Client: The target is a DNA-binding MarR family transcriptional regulator from Brevundimonas: MPNFAVTPQDYPGAVPGDFRLRSMDMAAAIQIARASAPAMTLTQLAVFLTIASEEGLRLKDLCARTRESQATISRSVGLLTTTGYRGTRKSGYGLVALLGDLNDGRVRRAALTADGRRLFAEIECAFQ

The starting antibody Fv, numbered sequentially along each chain, is: VH: QVQLKESGPGLVAPSQSLSITCTVSGLSITSDRMNWVRQPPGKGLEWLGMIDRNGTPSYNSTLKSRLSISKDNSKSQIFLKMNSLQTIDDARYYCVRADYVLLNLDYWGQGTLVTVSA VL: QAVVTQESALTTSPGETVTLTCRSSTGAVTNEHDANWVQEKPDHLFTGLIGATNHRIPGVPARFSGSLIGDKAALTITGAQTEDEAIYFCALRYVNPWVFGGGTKLTVL

Predicted starting complex, target first:
């Protein structure tokens, strides 16, 4: 059972970040993402925002954070990178880079590209 | 005009702690990545760490156990603390702004000289 | 630990084109490394020149350009001037965001 207060007076408009008051901001943020990447799925957007909030995660960490399978994360991250998912005729969105570890190039960690940071900054502006 | 100004102790006794403050004017530090870099005398640059827009620090892995980086957005200040200084830590210490989107290391302070002496 | 390697010194003449390079010990340098180039002049004056591989920072003269050449990041000065005599550092982004190269001392004779 959640411990949240659920009455409206417990969530007046005076608290920054009140989720009920921010639903219009969420809609605007989703529209910004769709304008930049019209084919992006909600799963891909969730993965993107997870990477934006904490760069340096391994793919297995992304699985845990998003509660998605390894196959789903591999596909989603692949489409977020510049190379795209294997077998597609289209390059990926170019929003994410997979950086190699210093001692083992097979260990990859996710971070935003310049384009990814630009999109995230636009999304943040939606919450003003 | 954007200015970054480091303020530090100058001299530090061996095994003591270093505290440096970077004060920024002419821009908000809230959204940018603020970096600490040092240059030992006659040597190249060494990246020490940064603090991101969320207040989350990242550190040079070889120095991580001795470093602490924080900021105060309301005062436009970034703080570096380094413990257990030895003479190998003699250097000029710089704060460096990186804009969020391109990560351009565009604004550099003049640096503050730190000497570790007995 | 990644090592970023630059030429230790280069000499050029006014009007000549010179290219400085920046190599990563971990493999090819790509756009994901967000290569930065920084100039150091006397009295510890540091000026950012290039970020994101090829983005000239506002106010930097057009003779400075950044690129990838083969497996390396590169800074090209087209039509070098005597005032370009300086030390040039590259920085590459990894998991521990930045690693600087050792710097290239450029002499313009």
């Amino acid at each position: 059972m959640p411990n949240f207060a659920v009455t409206p007076q417990d969530y007046p408009g005076a608290v920054p970040g009140d989720f009920r008051l921010r639903s219009m901001d969420m809609a605007a943020a989703i529209q910004i993402a769709r304008a930049s990447a019209p084919a992006m799925t909600l799963t891909q957007l969730a993965v993107f925002l997870t990477i934006a909030s904490e760069e340096g995660l391994r793919l297995k960490d992304l699985c845990a954070r998003t509660r998605e399978s390894q196959a789903t994360i591999s596909r989603s991250v692949g489409l977020l990178t510049t190379t795209g998912y294997r077998g597609t005729r289209k390059s990926g969105y170019g929003l994410v880079a997979l950086l190699g570890d210093l001692n083992d190039g097979r260990v990859r960690r996710a971070a935003l590209t310049a384009d990814g940071r630009r999109l995230f900054a636009e999304i943040e502006c939606a919450f003003q | 005009q954007v200015q970054l100004k480091e303020s530090g102790p100058g001299l530090v006794a061996p095994s003591q702690s270093l505290s440096i403050t970077c004060t920024v004017s002419g821009l908000s530090i809230t959204s940018d990545r603020m970096n600490w870099v040092r240059q030992p005398p006659g040597k190249g640059l060494e990246w020490l760490g940064m603090i991101d827009r969320n207040g989350t620090p990242s550190y040079n892995s070889t120095l991580k156990s001795r470093l602490s980086i924080s900021k105060d957005n309301s005062k436009s200040q970034i703080f570096l603390k380094m413990n257990s200084l030895q003479t190998i830590d003699d250097a000029r210490y710089y704060c460096v702004r990186a804009d969020y989107v391109l990560l351009n290391l565009d604004y550099w302070g003049q640096g503050t000289l730190v000497t570790v002496s007995a | 630990q990644a090592v970023v390697t630059q030429e230790s010194a280069l000499t050029t003449s006014p009007g000549e084109t010179v290219t400085l390079t920046c190599r990563s010990s971990t493999g090819a340098v790509t756009n994901e490394h967000d290569a930065n180039w920084v100039q150091e002049k006397p009295d510890h004056l540091f000026t950012g020149l290039i970020g994101a591989t090829n983005h000239r920072i506002p106010g930097v003269p057009a003779r400075f350009s950044g690129s990838l050449i083969g497996d390396k990041a590169a800074l090209t000065i087209t039509g070098a001037q005597t005032e370009d005599e300086a030390i040039y550092f590259c920085a590459l982004r990894y998991v521990n965001p930045w690693v600087f190269g050792g710097g290239t001392k450029l002499t313009v004779l």

Consultant: All structures and outcomes here are computed, and none has been confirmed by experiment.

Client: Take H:V101->M/L:D34->W, with H: for heavy chain, L: for light, and target residues unprefixed.

Consultant: H:V101, in CDR-H3, makes a backbone hydrogen bond to R117 and rests against R118. L:D34, in CDR-L1, forms a salt bridge with R117. The variant is far less likely to bind, by the model, and cannot be placed reliably. Replacing an arginine's acidic partner with a bulky ring may be responsible, but the substitutions aren't separated.

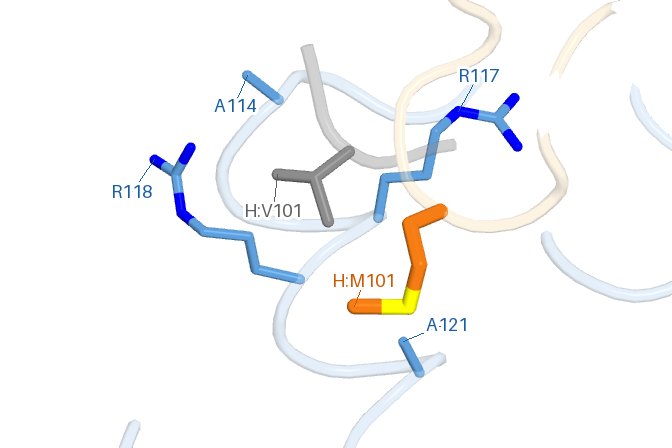
H:V101->M near A114, R117, R118 and A121, with the old side chain gray, the new one orange and target residues blue. Here and below, any dashes link polar atoms that lie close in one sampled model; a bond that most other predictions lack is treated as absent in the text.

Client: What about H:R53->N/H:V101->T?

Consultant: H:R53, in CDR-H2, pairs with E124, while H:V101 lies against R117 and R118. This is a poorer predicted binder. Threonine keeps valine's contacts, but asparagine finds no stable partner, and H:Y100 leaves F120. The missing salt bridge is a plausible cause.

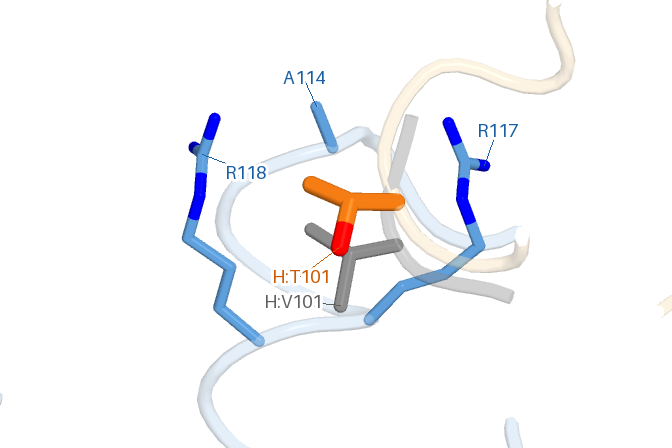
H:V101->T beside A114, R117 and R118.

Client: And L:Y94->W?

Consultant: That CDR-L3 tyrosine leans on L102, in a target loop. The variant is predicted to bind more tightly and becomes the parent. Tryptophan reaches G100 as well, L:V95 gains a backbone hydrogen bond with G100, and framework residue H:S61 bonds to N103. The broader ring probably seats the loop better.

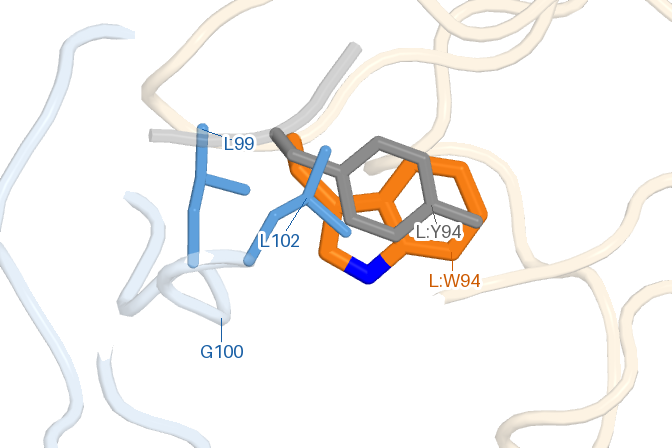
L:Y94->W with L99, G100 and L102.

Client: What does H:V101->Y do?

Consultant: Valine has its backbone bond to R117 and its contact with R118. With tyrosine, the design is expected to be a weaker binder. Both contacts persist and A121 is added, but H:Y100 loses F120. The larger side chain may shift its neighbor along the target helix.

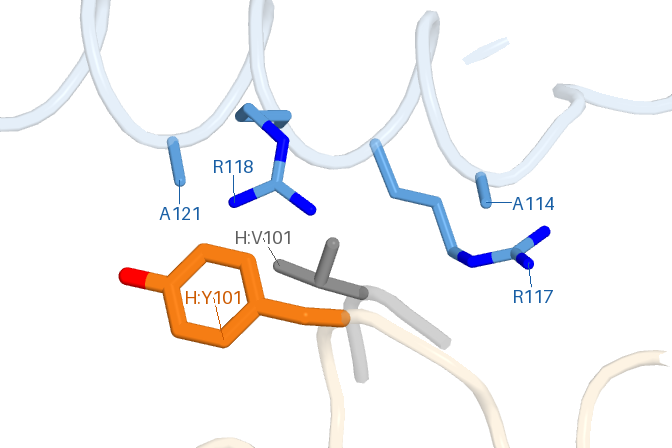
H:V101->Y with A114, R117, R118 and A121.

Client: How about L:V99->I?

Consultant: This CDR-L3 valine touches L102. Predicted binding is essentially unchanged, so the parent stays. Isoleucine touches the same residue, and its extra carbon apparently adds little.

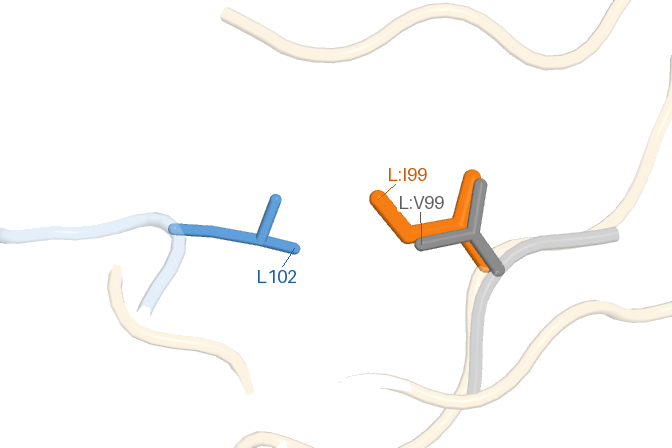
L:V99->I next to L102.

Client: And H:N54->D/L:V95->L?

Consultant: H:N54, in CDR-H2, hydrogen-bonds to the backbone of S53. L:V95 bonds to G100 and nestles against D101 and R109. The pair is predicted to bind more weakly. Aspartate has no lasting contact, perhaps because it cannot donate a hydrogen bond as the amide can. Leucine keeps R109 and reaches G56, but loses G100 and D101. L:W94 also leaves G100, and H:S61 leaves N103. Either substitution could be costly.

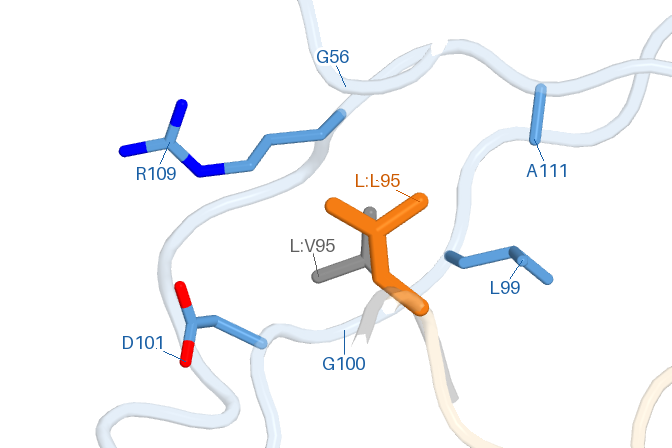
L:V95->L among G56, G100, D101 and R109.

Client: What happens with H:L102->D/L:E32->D/L:H33->N?

Consultant: The CDR-H3 leucine only grazes A114, R117 and R118. In CDR-L1, L:E32 touches A97, and L:H33 has no regular partner. This variant is a better predicted binder, and all three substitutions carry forward. H:D102 forms a salt bridge with R118, L:D32 keeps A97, and L:N33 stays unengaged. An acid should suit those arginines better than leucine, though its contribution isn't isolated.

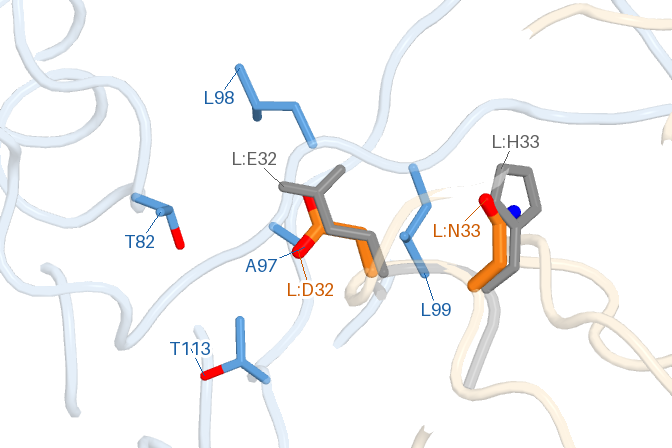
L:E32->D/L:H33->N near A97, L98, L99 and T113.

Client: Consider L:N31->R/L:W94->F.

Consultant: L:N31, in CDR-L1, makes no consistent contact, while L:W94 covers G100 and L102. By the model, this variant is less likely to bind. The arginine finds no partner, and phenylalanine keeps only L102. Nearby contacts reshuffle, and L:V95 loses its bond with G100. The smaller ring may support that loop less well.

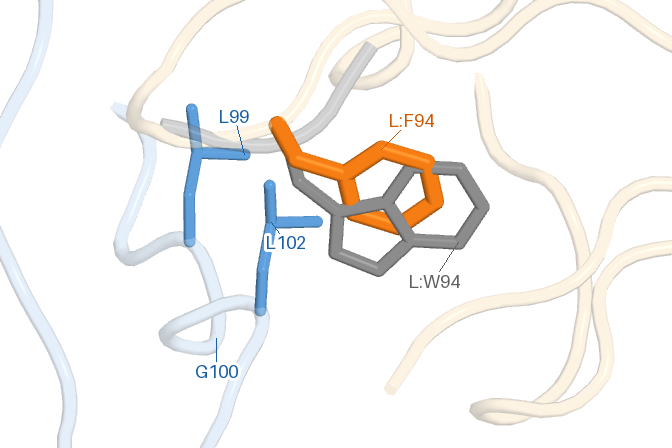
L:W94->F with L99, G100 and L102.

Client: And L:N31->R alone?

Consultant: Again the asparagine starts without a partner. The variant is about as likely to bind as the parent, by the model, and isn't kept. Arginine is equally unengaged, which points to L:W94->F as the cause of the previous loss.

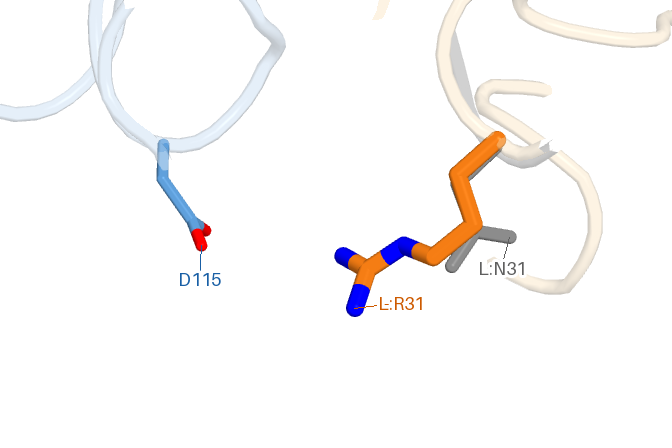
L:N31->R near D115.

Client: What of L:D34->N?

Consultant: This aspartate is R117's salt-bridge partner. The variant is expected to be a weaker binder. Asparagine merely brushes R117, the bridge from H:D102 to R118 disappears too, and L:D32 moves from A97 to L99. Since the shape hardly changes, the negative charge seems to be what matters.

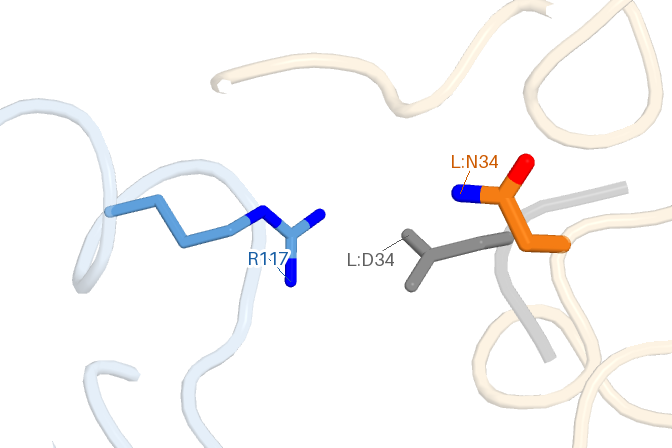
L:D34->N beside R117.

Client: How does H:D52->N/L:N31->R/L:W94->F fare?

Consultant: Neither H:D52, in CDR-H2, nor L:N31 holds the target, whereas L:W94 meets G100 and L102. The result is a poorer predicted binder. H:N52 remains unengaged, L:R31 skims D115, and phenylalanine again gives up G100. L:A2 gains a backbone bond with L102, but L:V95 loses its bond to G100 and L:N96 its bond to D101. This fits a preference for tryptophan, although H:D52->N may contribute.

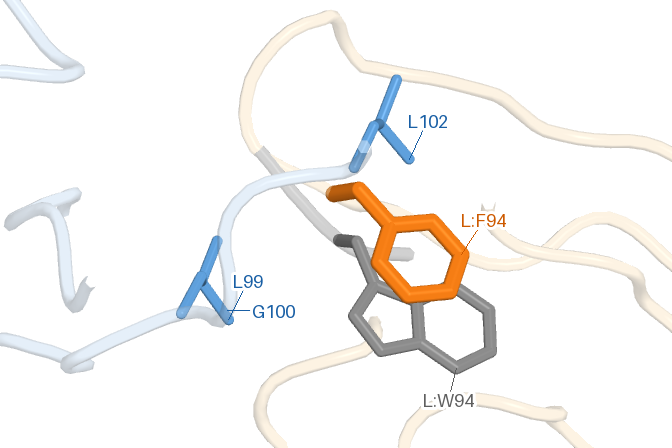
L:W94->F alongside L99, G100 and L102.

Client: And H:R53->Y/H:D102->Q?

Consultant: Both form salt bridges, H:R53 with E124 and H:D102 with R118. The variant is predicted to bind more weakly. Tyrosine settles against F120, glutamine only grazes A114, R117 and R118, and L:V95 loses G100 and D101. The new aromatic contact apparently cannot make up for the lost charge pairing.

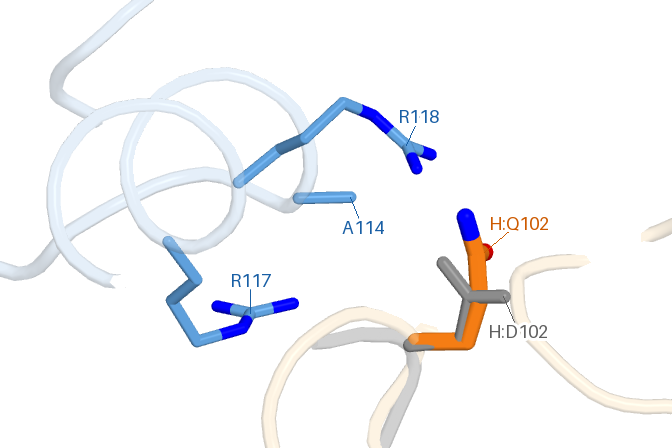
H:D102->Q near A114, R117 and R118.

Client: What about H:L103->I/L:R93->K?

Consultant: H:L103, in CDR-H3, lies against R117. L:R93, in CDR-L3, bridges to E55, touches L99 and hydrogen-bonds to the backbone of L112, despite sitting near the positive R117. This variant is expected to be a much weaker binder. Isoleucine keeps its contact, but lysine retains only the unfavorable closeness to R117. Arginine's longer reach and branched head probably allow bonds that lysine cannot make, though isoleucine may share the blame.

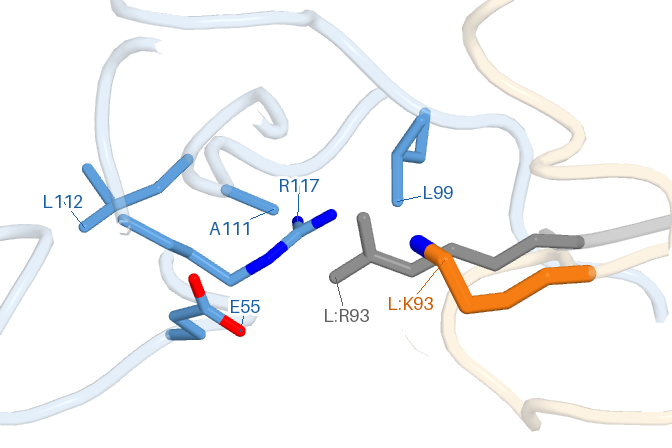
L:R93->K among E55, L99, L112 and R117.

Client: And H:D99->E/H:N104->G?

Consultant: Neither CDR-H3 residue has a stable target contact. The variant is more likely to bind, by the model, and becomes the parent. The new residues don't engage the target either, so contacts leave the gain unexplained. A change in loop shape is possible.

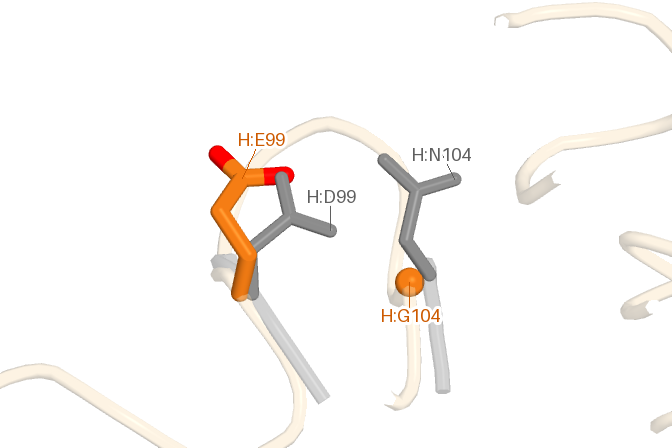
H:D99->E/H:N104->G, with no target residue close enough to be drawn.

Client: Which design is best overall?

Consultant: That last variant, a far better predicted binder than the start, with a confidently modelled interface. It carries H:D99->E/H:L102->D/H:N104->G/L:E32->D/L:H33->N/L:Y94->W, and its sequence is: VH: QVQLKESGPGLVAPSQSLSITCTVSGLSITSDRMNWVRQPPGKGLEWLGMIDRNGTPSYNSTLKSRLSISKDNSKSQIFLKMNSLQTIDDARYYCVRAEYVDLGLDYWGQGTLVTVSA VL: QAVVTQESALTTSPGETVTLTCRSSTGAVTNDNDANWVQEKPDHLFTGLIGATNHRIPGVPARFSGSLIGDKAALTITGAQTEDEAIYFCALRWVNPWVFGGGTKLTVL

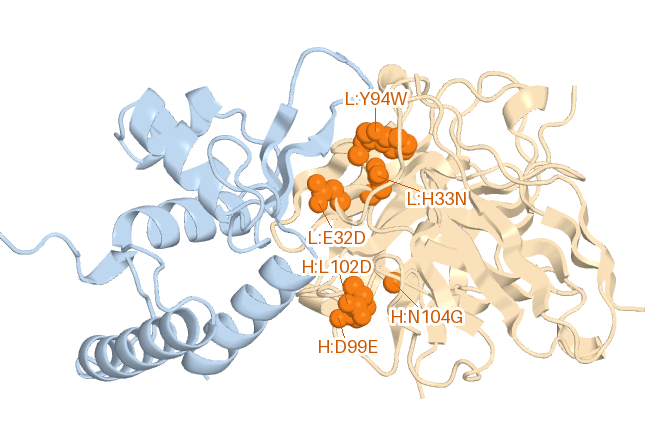
The final complex, with the target pale blue, the binder pale orange and the side chains that differ from the start as orange spheres.

Client: So what does this target want from a binder?

Consultant: The predictions favor matched charges: acids at L:34 and H:102 for R117 and R118, and arginines at H:53 for E124 and at H:33 and L:93 for E55. The L:34 charge has the most direct support, while the others rest on combined substitutions or contacts alone.

Along the target helix, they favor compact valine at H:101, with H:Y100 against R117, F120 and A121. At the G100 to N103 loop, they favor tryptophan at L:94 beside valine at L:95. H:N54 supplies an amide for the backbone of S53, while L:31 and L:99 tolerate the changes tried.

They argue against neutralizing the salt bridges, shrinking the L:94 ring, putting a bulky ring at H:101, or assuming lysine can stand in for L:R93.